Scientist: The target is a bacterial YdhG-like domain-containing protein, and the binder is an antibody Fv, a paired VH and VL. These are the two starting sequences.
Target sequence: MDISEQVEAYLVGLPEPKQADLRQVHARMLSDFPDSRLWFTDGTNEEGKVVANPNIGYGVFALTYADGSSREFYRVGMSANSSGISVYVLGLDDKTYLSRTYGAEIGKASVTGYCIKFTRLSAIDADVLHAAMSHGMTIDHTA
Starting Fv: VH: EVQLQQSGPELVQPGASVKISCKTSGYTRPVPYMHWVKQSHGKSLEWIGGIDPEIGSASYKQSFKDKATLTVDKSSSTAYMELNSLTSEDSAVYYCATTRFGYWGQGTLVTVSA VL: DILLTQSPAILSVSPGERVSFSCRASQSVDTDLHWFQQRINGSPRLLIEYADDLVSGIPSRFSGSGSGTDFTLTINSVESEDIADYYCQQKYDLVITFGSGTKLEIK
What does the site look like?

Colleague: I'll use H: for the heavy chain, L: for the light chain and "target" for the antigen, with residues numbered sequentially along each chain. The site combines helical residues, including target Arg28, Asp32, Tyr102, Ser122, Asp127, Val128 and His135, with loop residues such as target Phe33, Glu105, Arg120 and Asp125. It is therefore mixed: acids, bases, small polar groups and a few greasy patches. Structures and outcomes alike are computed by a model, not measured, so whether any of these designs really binds is unknown.

Scientist: Start in CDR-L1, with L:Asp32Ser. How does that variant fare?

Colleague: It is superior by the score to the starting design, so L:Ser32 is carried forward. Both side chains pack against target Ser122. Serine is smaller and uncharged, which probably suits this small polar neighbour better than an acid does. Elsewhere, H:Glu54 gains a hydrogen bond to target Thr138 and H:Ile55 packs on target Asp32, while L:Tyr50 lets go of target Ser122.

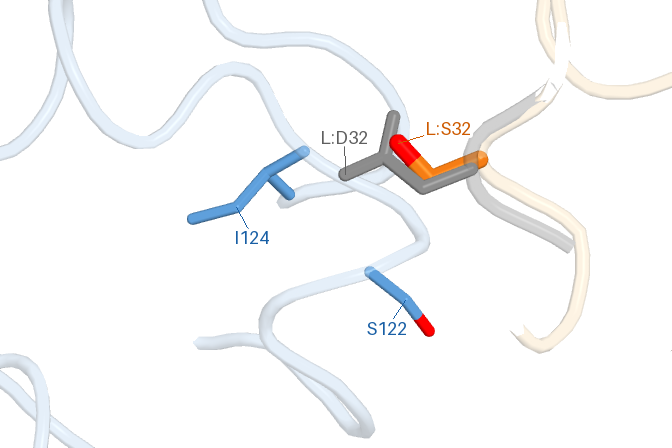
Close-up of L:Asp32Ser beside target Ser122 and Ile124, with the old side chain gray, the new one orange and the target's residues blue. Each close-up shows one of several predicted models, with close polar atoms joined by dashes; some don't hold up in repeat predictions, and the text doesn't count them.

Scientist: Now CDR-H3, with H:Thr99Phe on top of that.

Colleague: Predicted affinity falls a long way, and H:Thr99 stays. Threonine sits against target Val128 in the starting model. With phenylalanine there, the model no longer places the residue confidently, so there are no new contacts to interpret. The likeliest reason is size: an aromatic ring may be too big for a spot that held a small side chain.

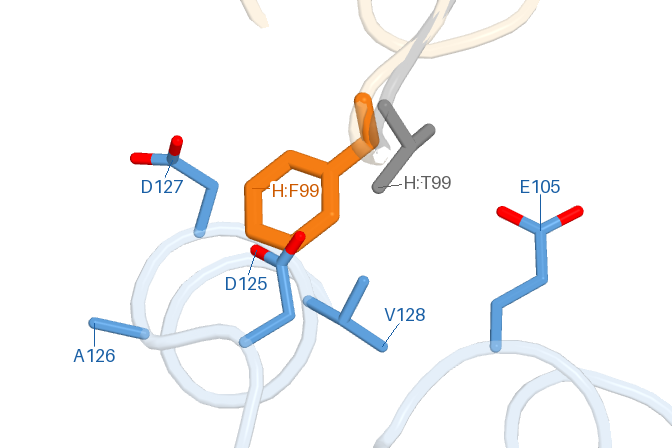
Close-up of H:Thr99Phe, laid onto the earlier design's pose, with target Glu105, Asp125, Ala126, Asp127 and Val128.

Scientist: Back to the light-chain position that now holds serine. What about L:Ser32Leu?

Colleague: This variant comes out far behind in the prediction, so L:Ser32 is kept. Serine's packing on target Ser122 is replaced by a leucine the model cannot place with confidence. Leucine is bulkier and nonpolar, probably a poor match for a polar neighbour. Across the three residues tried here, small and polar beats both charged and greasy.

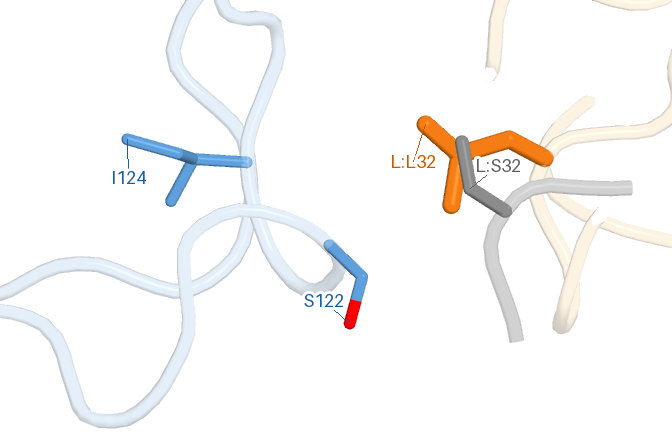
Close-up of L:Ser32Leu with target Ser122 and Ile124.

Scientist: Next, three mutations together: H:Pro32Leu in CDR-H1, with L:Asp30Glu and L:Thr31Ser in CDR-L1.

Colleague: The modelled interface improves by a large margin, and all three mutations join the running best. H:Pro32 packs on target Tyr102 and Glu105; H:Leu32 keeps both and adds target Val128. L:Glu30 retains the salt bridge to target Arg120 and the hydrogen bond to target Ser122 that aspartate made. L:Thr31 hardly meets the target, and L:Ser31 makes no steady contact.

Some contacts disappear too, including the hydrogen bond from H:Asp52 to target Ser134 and the one from H:Glu54 to target Thr138. Extra nonpolar packing by leucine may explain part of the gain, but the mutations came together, so none can claim it alone.

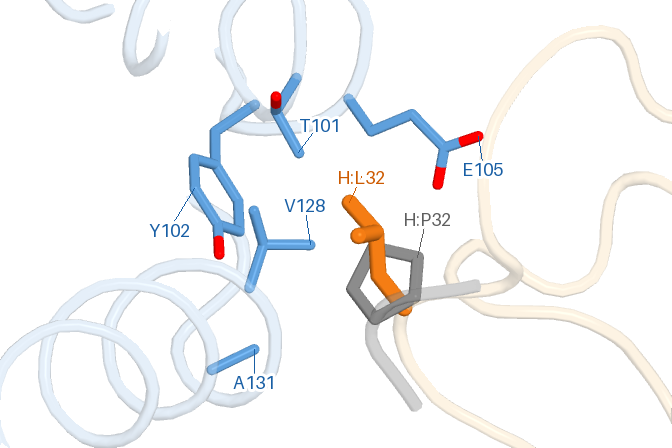
Close-up of H:Pro32Leu with target Thr101, Tyr102, Glu105, Val128 and Ala131.

Scientist: Then a pair: H:Tyr33Ala, next door in CDR-H1, and L:Leu94Tyr in CDR-L3.

Colleague: Computed binding goes down, and neither is adopted. H:Tyr33 hydrogen-bonds to target Arg28 and packs on target Asp127. Alanine, a bare stub, loses the first and only brushes the second. L:Leu94 rests on target Gln24, whereas tyrosine there finds no lasting partner. A new hydrogen bond from H:His35 to target Asp127 evidently doesn't compensate. Both sites lose contact, so the blame can't be divided.

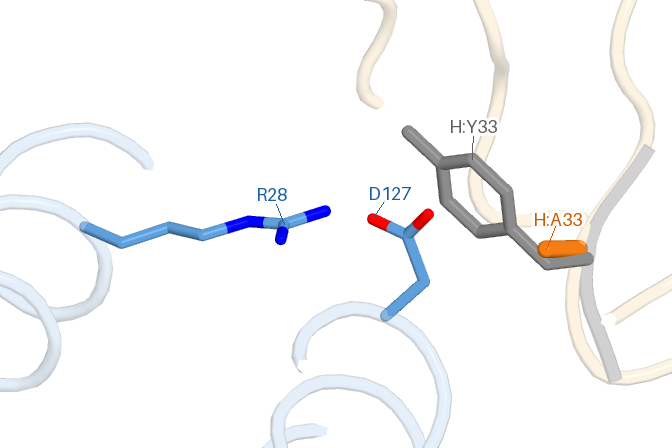
Close-up of H:Tyr33Ala with target Arg28 and Asp127.

Scientist: Three heavy-chain mutations now: H:Leu32Gln, H:Ser57Val and H:Thr99Lys.

Colleague: This variant is far inferior by the score, and the running best stands. There, H:Leu32 packs on target Tyr102, Glu105 and Val128, H:Ser57 hydrogen-bonds to target Asp32, and H:Thr99 lies against target Glu105. None of the three replacements is placed confidently, so the model can't say which one does the harm. Lysine's opposite charge to target Glu105 might have looked attractive, but it brings no predicted benefit in this combination.

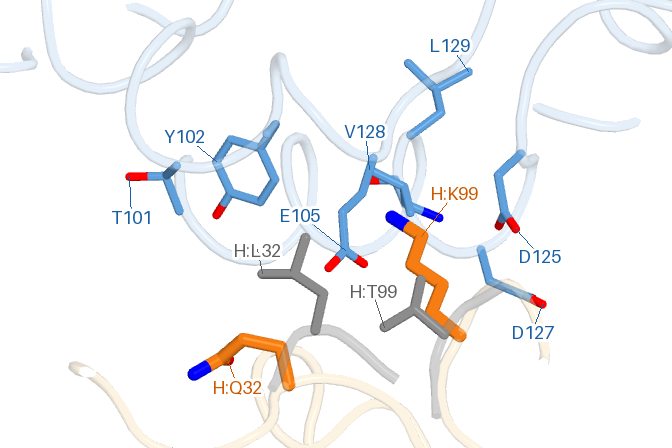
Close-up of H:Leu32Gln and H:Thr99Lys, laid onto the earlier design's pose, with target Thr101, Tyr102, Glu105, Asp125, Asp127, Val128 and Leu129.

Scientist: Can position 32 be tested by itself? Take H:Leu32Asn.

Colleague: Predicted affinity falls, though less drastically, and H:Leu32 remains. Asparagine still packs on target Tyr102 and gains hydrogen bonds to target Glu105 and to the backbone of target Thr101. What it gives up is the packing on target Val128. This is a clean single comparison: despite more hydrogen bonds, the polar side chain trails the greasy one, probably because nonpolar packing matters more here.

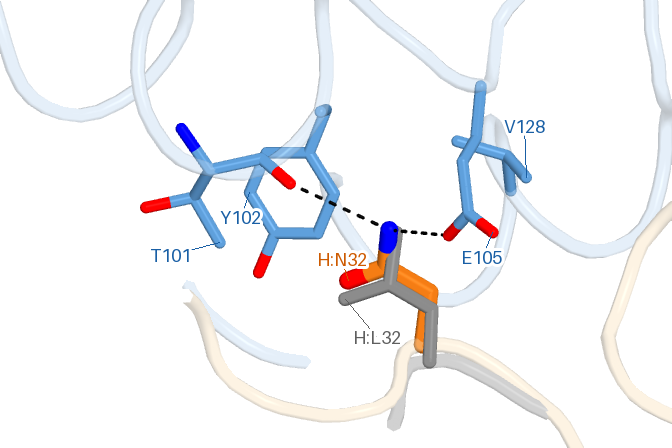
Close-up of H:Leu32Asn with target Thr101, Tyr102, Glu105 and Val128.

Scientist: Over to CDR-H2: H:Ser57Leu, paired with L:Val95Thr in CDR-L3.

Colleague: The pair comes out ahead in the prediction, and both mutations are carried forward. H:Ser57 offers a hydrogen bond to target Asp32; H:Leu57 trades it for packing on target Asp32 and Phe33. A nonpolar side chain beside an aromatic one is a sensible match. Neither residue at L:95 holds a steady target contact, so the contacts point towards H:Leu57, though no variant separates the two. L:Tyr50 also gains a hydrogen bond to the backbone of target Ile124.

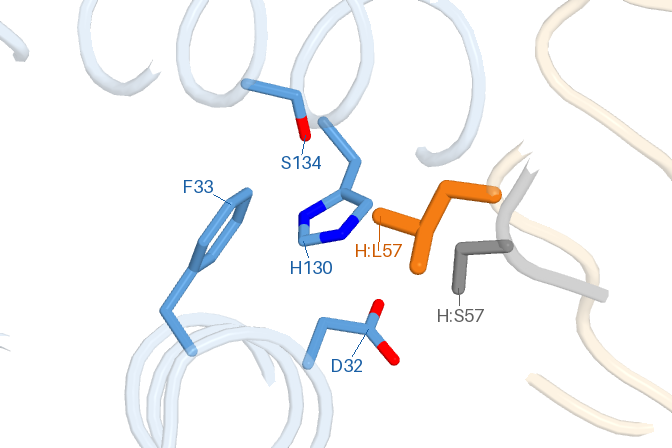
Close-up of H:Ser57Leu with target Asp32, Phe33, His130 and Ser134.

Scientist: Staying on the heavy chain, H:Tyr27Asn in CDR-H1 with H:Glu54Trp in CDR-H2.

Colleague: The modelled interface deteriorates, so both original residues stay. Position 27 makes no steady target contact either way. H:Glu54 both hydrogen-bonds to and packs on target His135; tryptophan keeps the packing, adds target Thr101 and loses the hydrogen bond. An acid can pair with histidine in a way tryptophan cannot, which may be the cost, but the two mutations weren't tested apart.

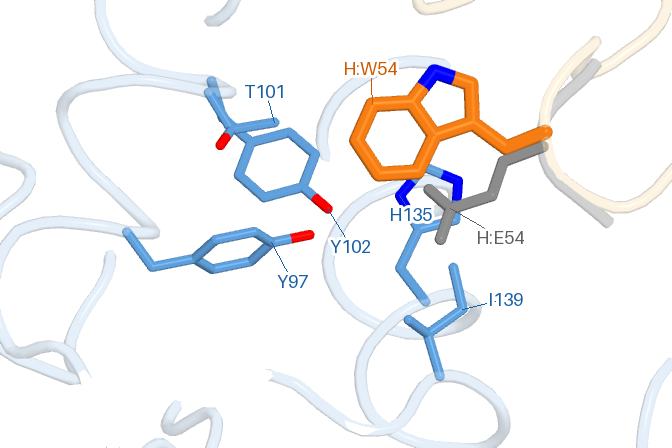
Close-up of H:Glu54Trp with target Tyr97, Thr101, Tyr102, His135 and Ile139.

Scientist: A single light-chain mutation in CDR-L3: L:Tyr92Ser.

Colleague: Predicted affinity is about the same, and the running best is left as it was. L:Tyr92 packs on target Ser122, while the much smaller serine only grazes it. Losing that packing costs little by the score, so the tyrosine ring seems to contribute little here.

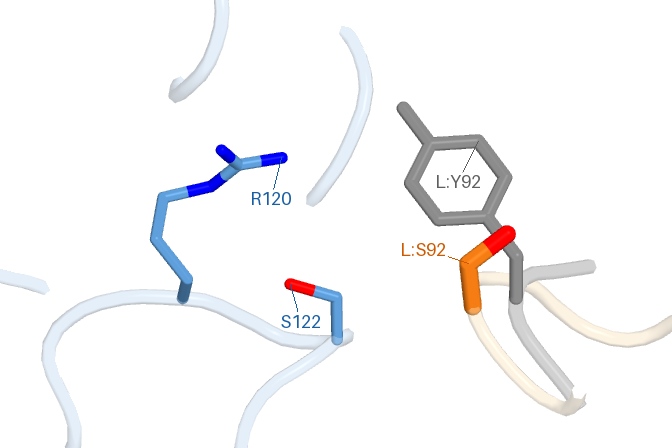
Close-up of L:Tyr92Ser with target Arg120 and Ser122.

Scientist: Same loop, plus the heavy chain: H:His35Glu, L:Tyr92His and L:Leu94Gln.

Colleague: Computed binding goes down sharply, and none is kept. H:Glu35 puts a negative charge close to target Asp127, also negative, and repulsion is a plausible reason. L:His92 and L:Gln94 make only faint contact, where tyrosine had packed on target Ser122 and leucine on target Gln24. The whole modelled pose shifts, and H:Leu57 loses target Phe33. With three mutations, the charge clash is a suspect, not a verdict.

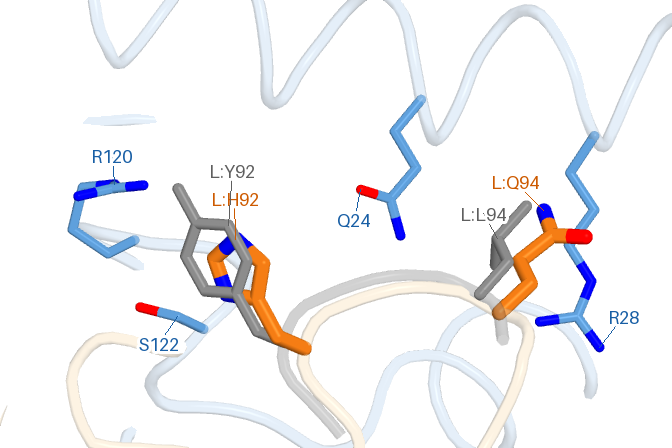
Close-up of L:Leu94Gln and L:Tyr92His with target Gln24, Arg28, Arg120 and Ser122.

Scientist: Aromatics at two heavy-chain positions: H:Leu32Phe and H:Glu54Tyr.

Colleague: This one falls far behind in the prediction, so H:Leu32 and H:Glu54 stay. H:Phe32 has plenty of neighbours, packing on target Thr101, Tyr102, Glu105 and Ala131, but not on target Val128. H:Tyr54 has no steady target contact, so glutamate's link to target His135 is gone. H:Tyr33 also loses its hydrogen bond to target Arg28. Larger rings may simply fit poorly, though the pair leaves the culprit open.

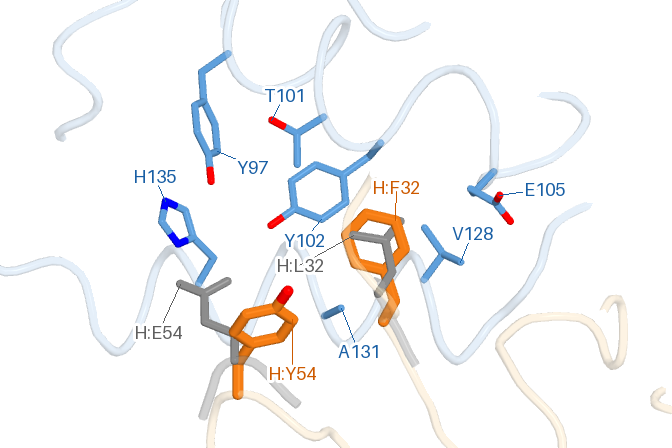
Close-up of H:Leu32Phe and H:Glu54Tyr with target Tyr97, Thr101, Tyr102, Glu105, Val128, Ala131 and His135.

Scientist: Three more on the heavy chain: H:Leu32Pro, H:Tyr33Phe and H:Leu57Ser.

Colleague: The variant is far inferior by the score, and the running best holds. H:Pro32 touches the same target residues as leucine: Tyr102, Glu105 and Val128. H:Phe33 still packs on target Asp127 but, lacking tyrosine's hydroxyl, drops the hydrogen bond to target Arg28. H:Ser57 regains its hydrogen bond to target Asp32 and gives up leucine's packing on target Phe33. Those modest changes don't fully explain so large a drop, and the three can't be untangled.

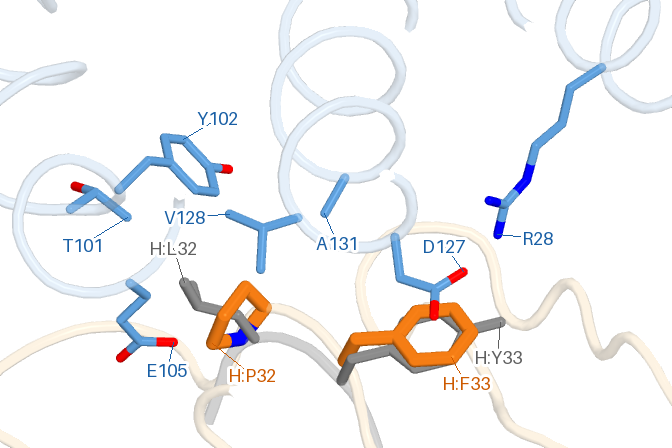
Close-up of H:Leu32Pro and H:Tyr33Phe with target Arg28, Thr101, Tyr102, Glu105, Asp127, Val128 and Ala131.

Scientist: What about H:Arg29Lys and H:Tyr33His in CDR-H1, with L:Asp93Glu in CDR-L3?

Colleague: Overall there is next to no change by the score, and the running best is retained. H:Lys29 gains a hydrogen bond to the backbone of target Arg100, where arginine made only loose contacts. H:His33 keeps its packing on target Asp127 without the hydrogen bond to target Arg28. L:93 hardly matters to the contacts either way. A gain at 29 could be offsetting a loss at 33, but that is only a guess.

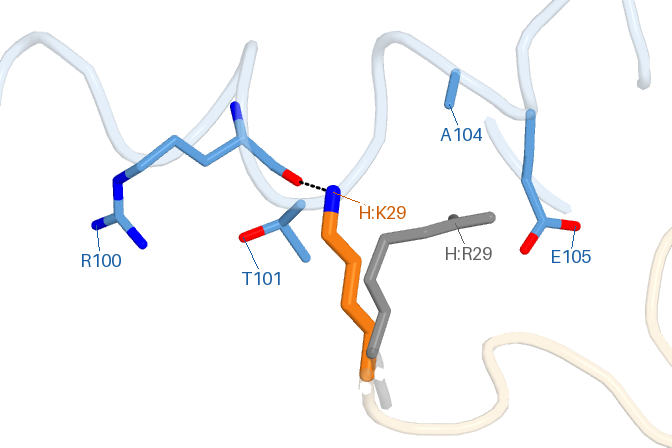
Close-up of H:Arg29Lys with target Arg100, Thr101, Ala104 and Glu105.

Scientist: And H:Glu54Asp, L:Glu30Asp and L:Val55Ala together?

Colleague: Predicted affinity barely moves, so these aren't adopted either. L:Asp30 reproduces glutamate's salt bridge to target Arg120 and its contacts with target Ser122. The shorter H:Asp54 only grazes target His135. L:55, in CDR-L2, has no steady contact before or after. Keeping the acid at L:30 probably helps the variant hold level.

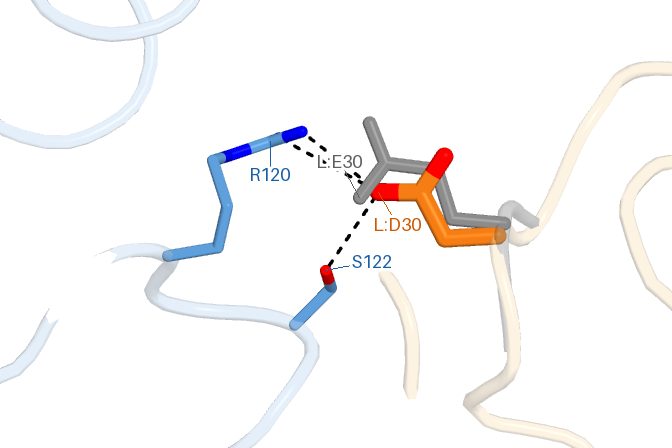
Close-up of L:Glu30Asp with target Arg120 and Ser122.

Scientist: So which design finishes on top?

Colleague: The one carrying H:Pro32Leu, H:Ser57Leu, L:Asp30Glu, L:Thr31Ser, L:Asp32Ser and L:Val95Thr. It is far superior to the starting design by the score.
Best design: VH: EVQLQQSGPELVQPGASVKISCKTSGYTRPVLYMHWVKQSHGKSLEWIGGIDPEIGLASYKQSFKDKATLTVDKSSSTAYMELNSLTSEDSAVYYCATTRFGYWGQGTLVTVSA VL: DILLTQSPAILSVSPGERVSFSCRASQSVESSLHWFQQRINGSPRLLIEYADDLVSGIPSRFSGSGSGTDFTLTINSVESEDIADYYCQQKYDLTITFGSGTKLEIK

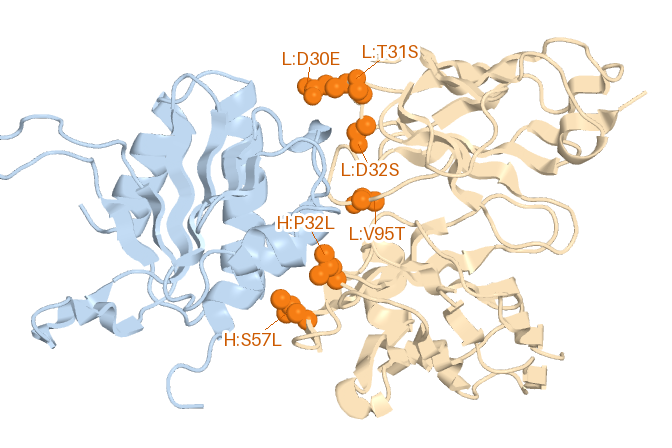
The whole final complex, with the target pale blue, the binder pale orange and the side chains that differ from the start shown as orange spheres.

Scientist: What does this target want from a binder?

Colleague: The predictions favor a medium-sized nonpolar side chain at H:32, against target Tyr102, Glu105 and Val128. Leucine beats asparagine outright; glutamine, phenylalanine and proline also trail, but in combinations. At H:57, leucine beside target Phe33 looks favorable, though it was never tested alone.

At L:32 the preference is clearest: small and polar, next to target Ser122. At L:30, keep an acid for target Arg120; aspartate and glutamate look interchangeable. At H:99, stay small: phenylalanine alone is predicted to do great harm, and lysine appears in another failing set.

H:33 seems to want a ring over target Asp127, since histidine is tolerated in a mixed variant while alanine appears in a losing one. Phenylalanine's place in another losing set keeps that tentative. At H:54, an acid looks safer than a large aromatic. Avoid adding negative charge at H:35, near target Asp127, although that warning also comes from a combination. L:92 is more forgiving: serine does about as well as tyrosine.

The broader lesson is that extra hydrogen bonds don't guarantee a better predicted interface; size and polarity have to suit each neighbour.